# Editing an antibody against a DUF5776 domain

The target is a DUF5776 domain-containing protein from Intestinibacter bartlettii.

Target sequence: MDMARCMNKRAFANFIMRKIIHNVKFHSSPDFGKTSVIGIAKAGKIFTIVDFVKRDGTDMYRLKSGVYITASKRYVVDFWA

Starting antibody Fv, with heavy (HC) and light (LC) chains each numbered sequentially: VH: QVQLVQSGAEVKKPGSSVKVSCKASGGSLNGSFLSWVRQAPGQGLEWMGWILPGDDFTNYAQKFQGRVIITADESSNTAYMELNSLKSEDTAVYYCAKEIYKSKKTGRGYLTTSTEIWGQGTMVTVSS VL: DIVLTQTPLSLPVSLGDQASISCRSSQSLLDDDGDTFLHWYLQKPGQSPKLLIYKVSNRASGVPDRFSGSGSGTDFTLKISRVEAEDLGVYFCSQSKDNDSITFGAGTKLELK

The two are predicted to dock like this:
Amino acid sequence: MDMARCMNKRAFANFIMRKIIHNVKFHSSPDFGKTSVIGIAKAGKIFTIVDFVKRDGTDMYRLKSGVYITASKRYVVDFWA
Amino acid sequence: QVQLVQSGAEVKKPGSSVKVSCKASGGSLNGSFLSWVRQAPGQGLEWMGWILPGDDFTNYAQKFQGRVIITADESSNTAYMELNSLKSEDTAVYYCAKEIYKSKKTGRGYLTTSTEIWGQGTMVTVSS
Amino acid sequence: DIVLTQTPLSLPVSLGDQASISCRSSQSLLDDDGDTFLHWYLQKPGQSPKLLIYKVSNRASGVPDRFSGSGSGTDFTLKISRVEAEDLGVYFCSQSKDNDSITFGAGTKLELK
């Protein structure tokens, strides 16, 4: 408990950061449907999650920009700096 | 509804830089790609890059890599395109363009429709 | 870069004619997920370009149903069922298959005979 309080803010920020390891789709809504696809997020990009959306099957992350991507661990992993 | 208003025309010398602004009104700059596209006089359209405001994700056309910087400022609801090391062939009208999405929930999914709003264009003249 | 070749470069019409514009891609625009990012724009004289069709066949908001898009792989077509005066201008196809290599066709000028 006290160890977590001593962690610097950079260590806490790493829990909300993710890295794309395979190309994924950007979505305009929290839906994997074809009409919500607006573009491609390239592997290697790092982003901050601002929300987590439960779905039947694969869940989604909401980004600071307001767009959505898959939360699948096959495509997006935790990132630590 | 959403409108994009760009900064005024510019006349530049070769070797200098230009920074064009694109201010959104009637809606947020966030939520979609914002692209910069130019058109030389009497020519076709040439994509320069895009930004996803809020996340600072950017992509630049290979031709402009190292010369173009695209940024966005959420507090002023304004995007910027800076082009460095100007040449006479950079004389063009520069446009910003933003995708606009409307999503309606339908049962467990969504139906999204799209349009695109363009700024009025900014003429940049590079005199040789 | 993916090259888009439009034909014809100039298309003279009479009002009320059907018009058809072709866009051919140097490589398939079908991605691994079955999405095709091929779009159509109209630029009227003295105006900014306007999106007409996105992802092959979807009309943008406010675009009349006389505009339709079709095609797959490398071959795409924009059709106007009955040309009106407001449809005159230059039509561009565009592709965004790889977000870092967006390209446009050279344009097709739709003009009165």

Every structure and binding outcome here comes from a computer prediction, not a measurement.

## The HC CDR3 loop

What does HC T112M do to the starting design, our first reference? HC Thr112 rests against target Thr35 and hydrogen-bonds to it through its backbone.

Result: Predicted binding is weaker. The model cannot place the complex with confidence, so there are no new contacts to read. Methionine may be too long for this spot.

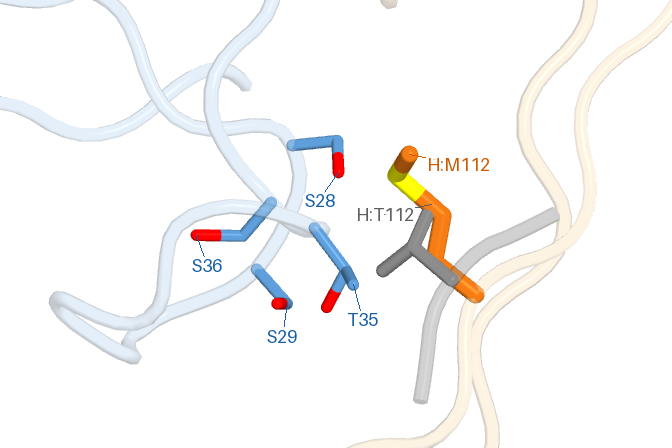
HC T112M near target Ser28, Ser29, Thr35 and Ser36, with the old side chain gray, the new one orange and target residues blue. Here and below, any dashes link polar atoms that lie close in one sampled model; the discussion ignores those that don't recur across predictions.

What about HC L111A, next door? HC Leu111 only grazes target Thr35.

Result: Predicted binding is essentially unchanged, and the reference stays. Alanine grazes Thr35 too, so the larger side chain probably adds little. HC Thr112 loses its backbone hydrogen bond at no evident cost.

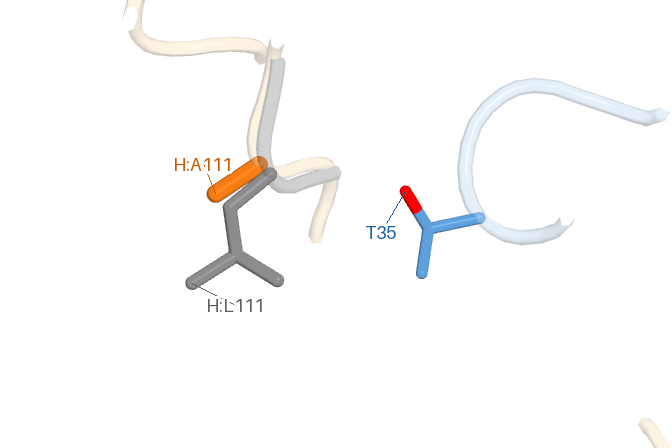
HC L111A beside target Thr35.

## The HC CDR2 loop

How does HC L52A fare? HC Leu52 lies against target Phe26, Ser65 and Val67.

Result: This variant is a far poorer predicted binder, with no reliable docking arrangement. Leucine likely fills a largely hydrophobic patch that alanine's methyl group cannot cover.

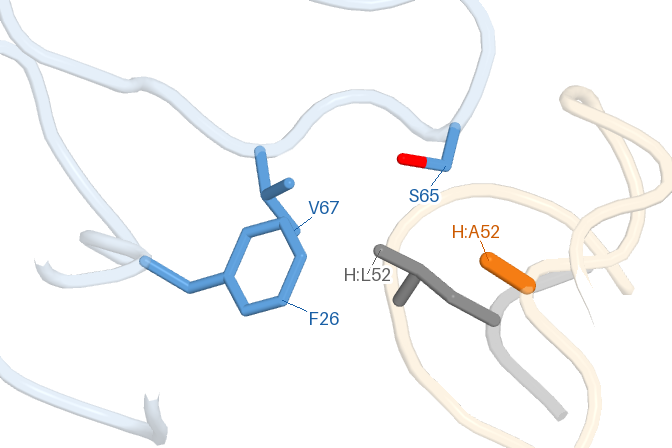
HC L52A with target Phe26, Ser65 and Val67.

What happens with HC F57D? The ring of HC Phe57 touches target Phe26, Lys45, Ile46, Phe47 and Leu63.

Result: Predicted binding is stronger, and this variant becomes the reference. Aspartate keeps contact with Lys45 and Phe47 and forms a salt bridge to the lysine. HC Asp55 also reaches target Phe47, and LC Asn99 reaches target Gly39. The charge pair seems to be worth more than the ring's broader packing.

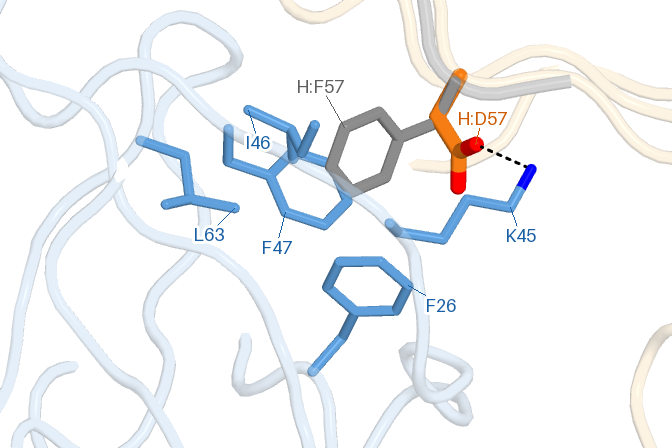
HC F57D among target Phe26, Lys45, Ile46, Phe47 and Leu63.

## The CDR1 and CDR3 loops of both chains

What comes of HC Y110A + LC D31E? HC Tyr110 covers target Ser29, Pro30 and Asp31, while LC Asp31 forms a salt bridge with target Lys25.

Result: The predicted effect is negative. Alanine makes no lasting contact, and glutamate, despite keeping the charge, merely brushes target Lys25 and Ile40. Either loss could be responsible.

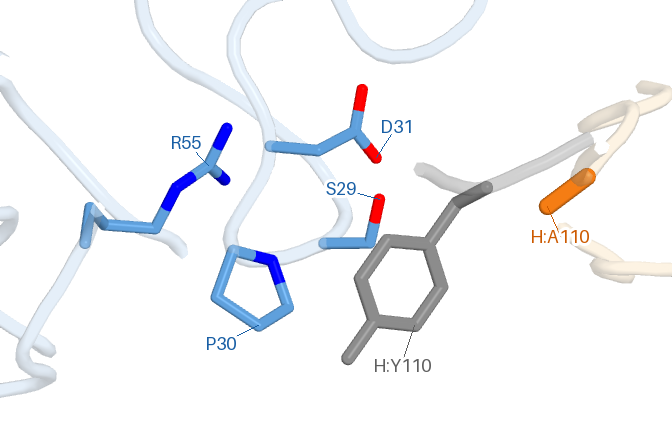
HC Y110A with target Ser29, Pro30, Asp31 and Arg55.

What does HC S32W change? HC Ser32 makes only slight contact with target Val67.

Result: Predicted binding is weaker. Tryptophan packs against Val67 and gains a backbone-to-backbone hydrogen bond with target Ser65, while HC Thr112 loses its bond to target Thr35. That loss was harmless earlier, so the contacts offer no clear explanation. The bulky ring may strain the loop.

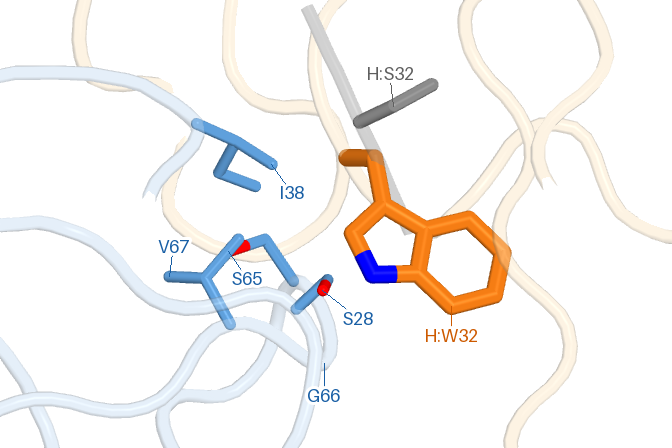
HC S32W near target Ser28, Ile38, Ser65, Gly66 and Val67.

And HC S32G, which removes the same serine's side chain from beside target Val67?

Result: This is a better predicted binder and the new reference. Glycine still just skims Val67, and LC Asn99 loses its contact with target Gly39, so added contacts cannot account for the gain. Glycine may let the loop take a more comfortable shape, which would also fit the tryptophan outcome.

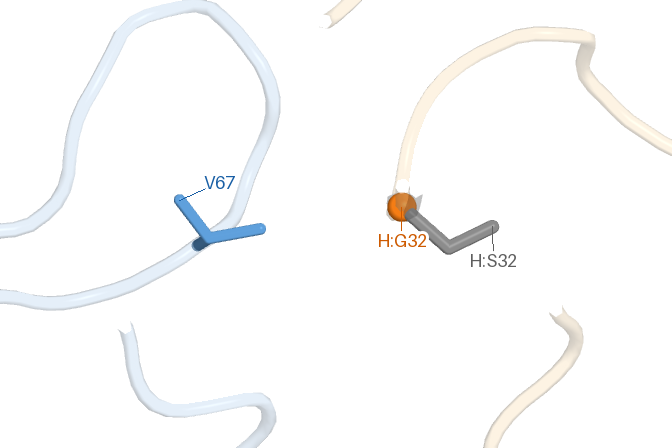
HC S32G beside target Val67.

How does HC E99N + LC N99G compare? HC Glu99 scarcely meets target Ile38. LC Asn99 leans on target Ile40 and hydrogen-bonds to its backbone.

Result: Predicted binding is stronger, and both edits join the reference. The new asparagine has no persistent target contact, and the glycine only grazes Ile40. Elsewhere, HC Thr112 gains a hydrogen bond to target Ser28, LC Phe37 reaches Ile40, and the LC Asp98 backbone bonds to target Lys42. LC Asp33 stops packing against target Lys25 but keeps its salt bridge. The pair may let neighboring residues settle more favorably, though neither edit can be credited alone.

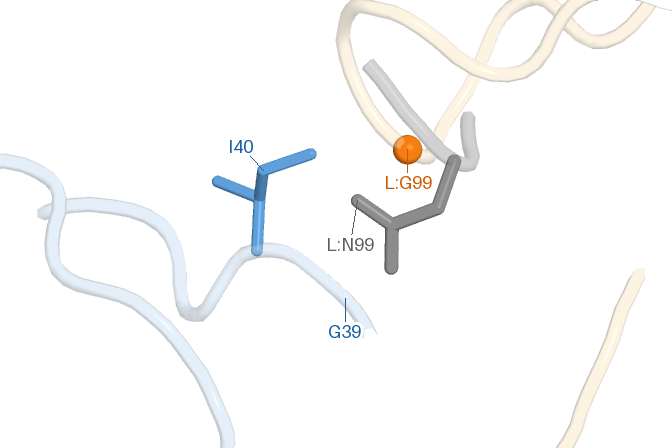
LC N99G with target Gly39 and Ile40.

## Charged and aromatic contacts across the interface

What follows from HC D57Y + LC D31A? HC Asp57 touches target Phe47 and pairs with target Lys45, and LC Asp31 pairs with target Lys25.

Result: The predicted effect is strongly negative. Tyrosine packs against target Phe26, Lys45 and Phe47 and bonds to the target Lys42 backbone, while alanine has no stable contact. LC Asp33 regains packing on Lys25, but HC Thr58 loses its backbone bond to Lys45, and LC Phe37 leaves target Ile40. Removing two salt bridges at once is the likely cause.

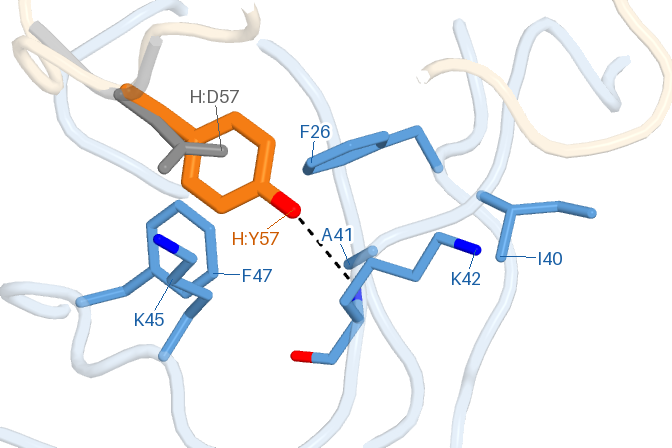
HC D57Y among target Phe26, Ile40, Ala41, Lys42, Lys45 and Phe47.

What is the effect of HC F33L + HC R108Y? HC Phe33 sits against target Phe26, Ile38 and Gly39, and the HC Arg108 backbone bonds to target Arg55.

Result: Predicted binding holds about level, so the reference stands. Leucine keeps only Phe26, and tyrosine finds no steady partner. HC Thr112 loses both hydrogen bonds but gains contact with target Ser36. LC Phe37 leaves target Ile40, and LC Asp100 packs against target Lys42. The lost contacts may be dispensable, or offset by the new ones.

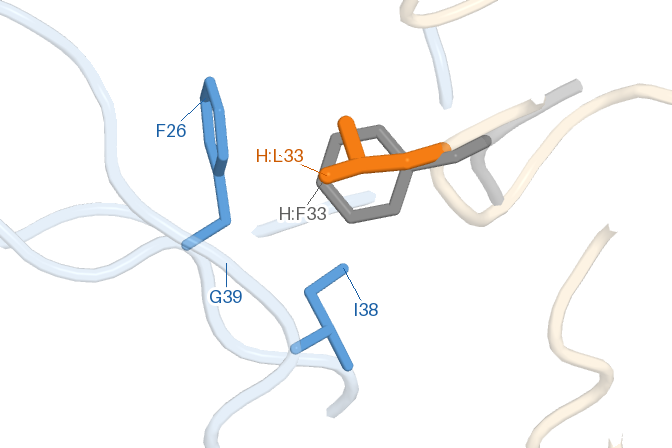
HC F33L with target Phe26, Ile38 and Gly39.

Where does HC G54A + HC Y110F land? HC Gly54 lightly touches target Lys64 and Ser65, and HC Tyr110 lies over target Ser29, Pro30 and Asp31.

Result: The predicted effect is neutral, and neither edit is kept. Alanine packs against Lys64 and Ser65. Phenylalanine preserves the ring's contacts and adds a backbone bond to target Thr35, while LC Gly34 loses one to target Lys34. The tyrosine hydroxyl appears unnecessary.

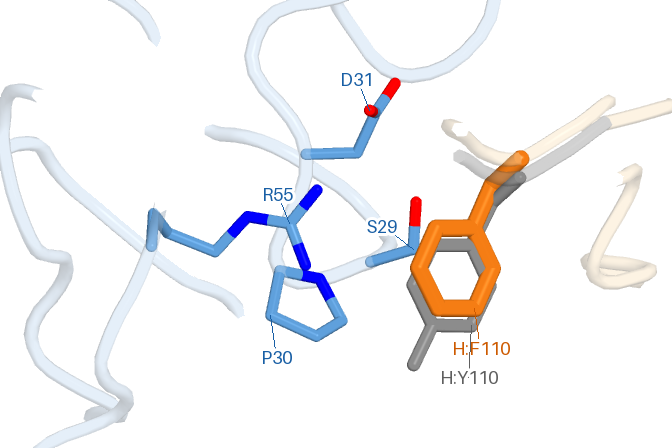
HC Y110F with target Ser29, Pro30, Asp31 and Arg55.

What about HC G54V + HC Y101L? HC Gly54 is at the edge of target Lys64 and Ser65, and HC Tyr101 packs against target Ser28 and Ile38.

Result: Predicted binding is much weaker, and the model settles on no trustworthy complex. Branched valine may crowd a space that accepts alanine, leucine may be a poor substitute for a flat ring, or both.

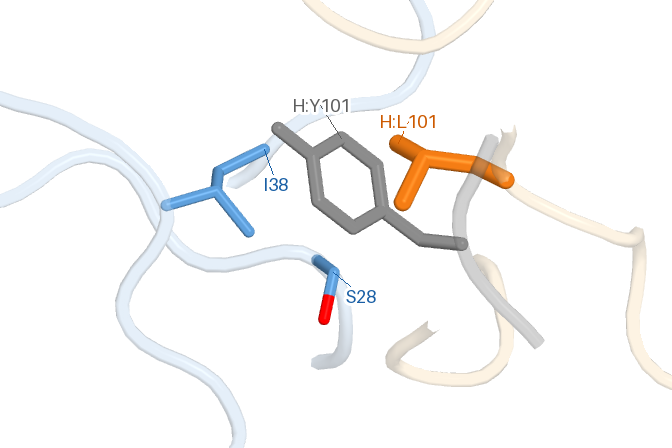
HC Y101L beside target Ser28 and Ile38.

How does HC G31F + HC Y101S turn out? HC Gly31 shares a backbone-to-backbone hydrogen bond with target Ser65, and HC Tyr101 rests on target Ser28 and Ile38.

Result: The pair makes a poorer predicted binder. Phenylalanine keeps the backbone bond and adds contact with target Gly66, but serine hardly reaches Ser28 or Ile38. HC Asn30 now touches Ser65, and HC Thr112 trades its Ser28 bond for contact with target Ser36. Losing the ring at HC 101 is a plausible cause, though the other edit may contribute.

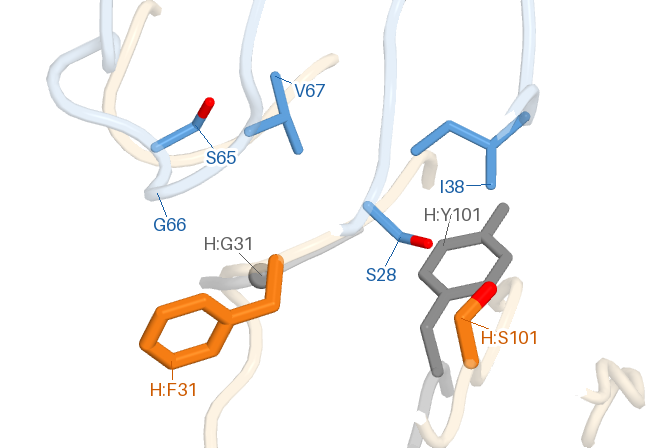
HC G31F + HC Y101S with target Ser28, Ile38, Ser65, Gly66 and Val67.

What does HC Y101F + LC D35F do? HC Tyr101 contacts target Ser28 and Ile38, and LC Asp35 forms a salt bridge with target Lys25.

Result: Predicted binding stays much the same, as does the reference. HC Phe101 retains both contacts, supporting the idea that the ring is what counts there. LC Phe35 spreads over target Lys25, Lys34 and Val37, perhaps making up for the salt bridge. LC Gly34 loses its backbone bond to Lys34.

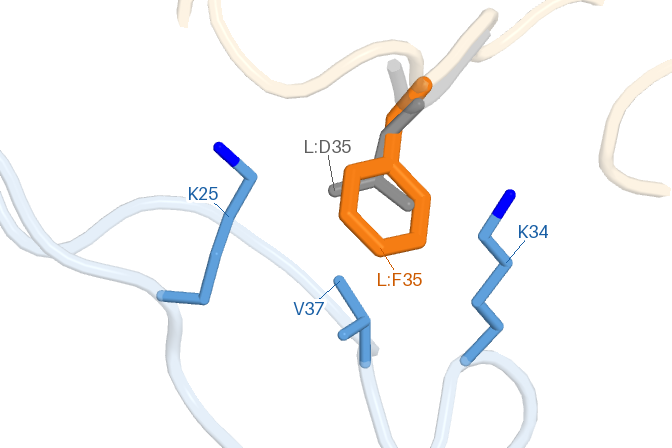
LC D35F with target Lys25, Lys34 and Val37.

## Around target Ser65 and the 28–37 stretch

What happens with HC D55Y? HC Asp55 nestles against target Phe47, Leu63, Lys64 and Ser65, hydrogen-bonding to the backbones of Lys64 and Ser65 and to the serine side chain.

Result: Predicted binding is far weaker. Tyrosine touches only target Ile46 and Phe47 and makes none of those bonds. LC Asp98 also loses its bond to target Lys42. A compact carboxylate can accept several hydrogen bonds at close range, which a long aromatic side chain probably cannot reproduce here.

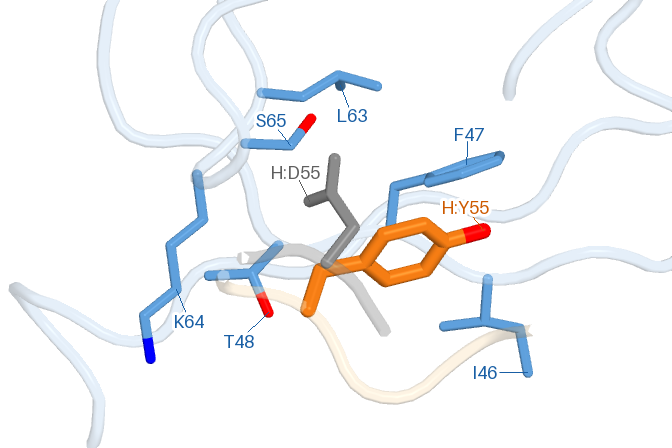
HC D55Y among target Ile46, Phe47, Thr48, Leu63, Lys64 and Ser65.

How does HC Y110D fare? It replaces the ring lying across target Ser29, Pro30 and Asp31 with a small acid.

Result: There is no appreciable change in predicted binding, and the edit is not kept. Aspartate hydrogen-bonds to Ser29 and, through its backbone, to target Thr35, but sits against the like-charged target Asp31. LC Gly34 loses its bond to target Lys34. Gains and losses may cancel, and a ring is evidently not required at HC 110.

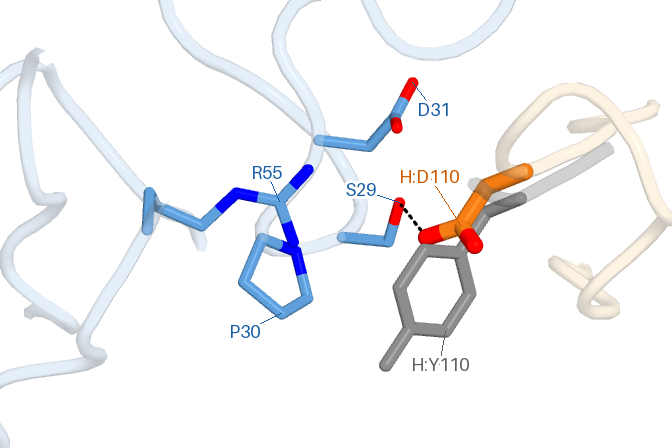
HC Y110D with target Ser29, Pro30, Asp31 and Arg55.

What does HC T112I bring? In the current reference, HC Thr112 hydrogen-bonds to target Ser28, as well as packing against target Thr35 and bonding to it through its backbone.

Result: The predicted effect is negative. Isoleucine touches Thr35 and target Ser36 but forms neither bond. An earlier variant lost both bonds without penalty, so they may not be the whole story. Together with the methionine outcome, this suggests that larger, greasier side chains fit poorly in this polar spot.

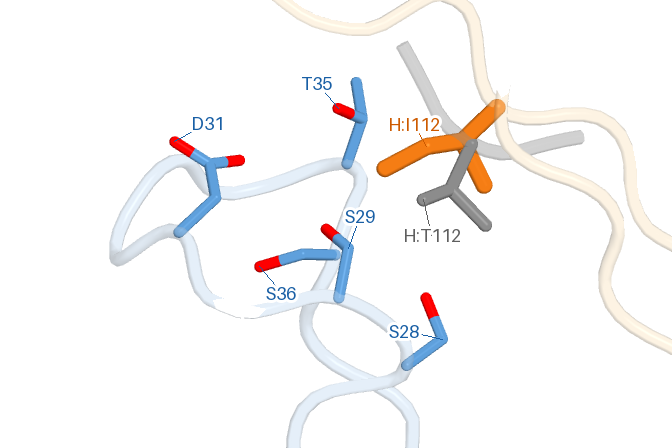
HC T112I near target Ser28, Ser29, Asp31, Thr35 and Ser36.

What comes of LC K55L? LC Lys55 hydrogen-bonds to the backbones of target Lys34 and Val37.

Result: This is a much poorer predicted binder. Leucine only skims those two residues. Lysine's long reach and amino group probably let it engage exposed backbone carbonyls, whereas leucine's side chain has no hydrogen bond to donate.

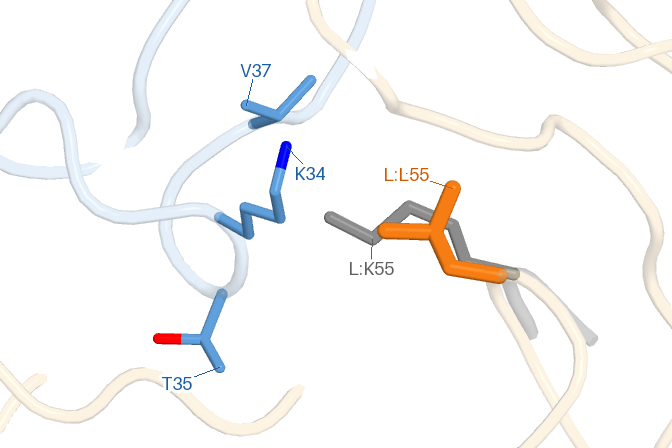
LC K55L with target Lys34, Thr35 and Val37.

## The best design

The best design carries HC S32G + HC F57D + HC E99N + LC N99G. Its predicted binding is much stronger than that of the starting design, and its interface is modelled with confidence.

Its sequence: VH: QVQLVQSGAEVKKPGSSVKVSCKASGGSLNGGFLSWVRQAPGQGLEWMGWILPGDDDTNYAQKFQGRVIITADESSNTAYMELNSLKSEDTAVYYCAKNIYKSKKTGRGYLTTSTEIWGQGTMVTVSS VL: DIVLTQTPLSLPVSLGDQASISCRSSQSLLDDDGDTFLHWYLQKPGQSPKLLIYKVSNRASGVPDRFSGSGSGTDFTLKISRVEAEDLGVYFCSQSKDGDSITFGAGTKLELK

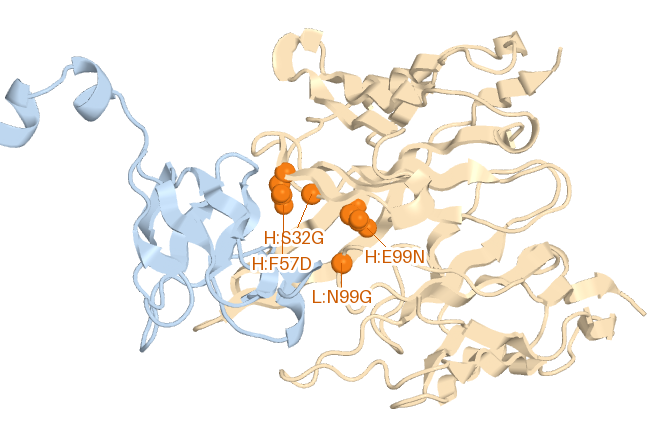
The whole final complex, with the target pale blue, the binder pale orange and side chains that differ from the start as orange spheres.

## What this target wants

The predictions favor three anchors most clearly: a hydrophobic leucine at HC 52 against target Phe26 and Val67, a compact aspartate at HC 55 bonding to target Lys64 and Ser65, and a lysine at LC 55 reaching the backbone of target Lys34 and Val37.

They also favor acids facing the target's lysines. Aspartate is preferred to phenylalanine at HC 57, beside target Lys45. LC Asp31 looks worth keeping opposite target Lys25, although it was only changed in paired edits. With the same caveat, HC 101 appears to need an aromatic ring over target Ser28 and Ile38.

Small residues suit other places: glycine at HC 32, threonine at HC 112, and glycine or alanine at HC 54. Glycine at LC 99 is favored together with asparagine at HC 99. HC 33, 108, 110 and 111 and LC 35 each tolerate some change.

The edits to avoid, by these predictions, are those that shrink HC Leu52, put bulky hydrophobic groups at HC 32 or 112, or give up the hydrogen bonds of HC Asp55 and LC Lys55 for nonpolar packing.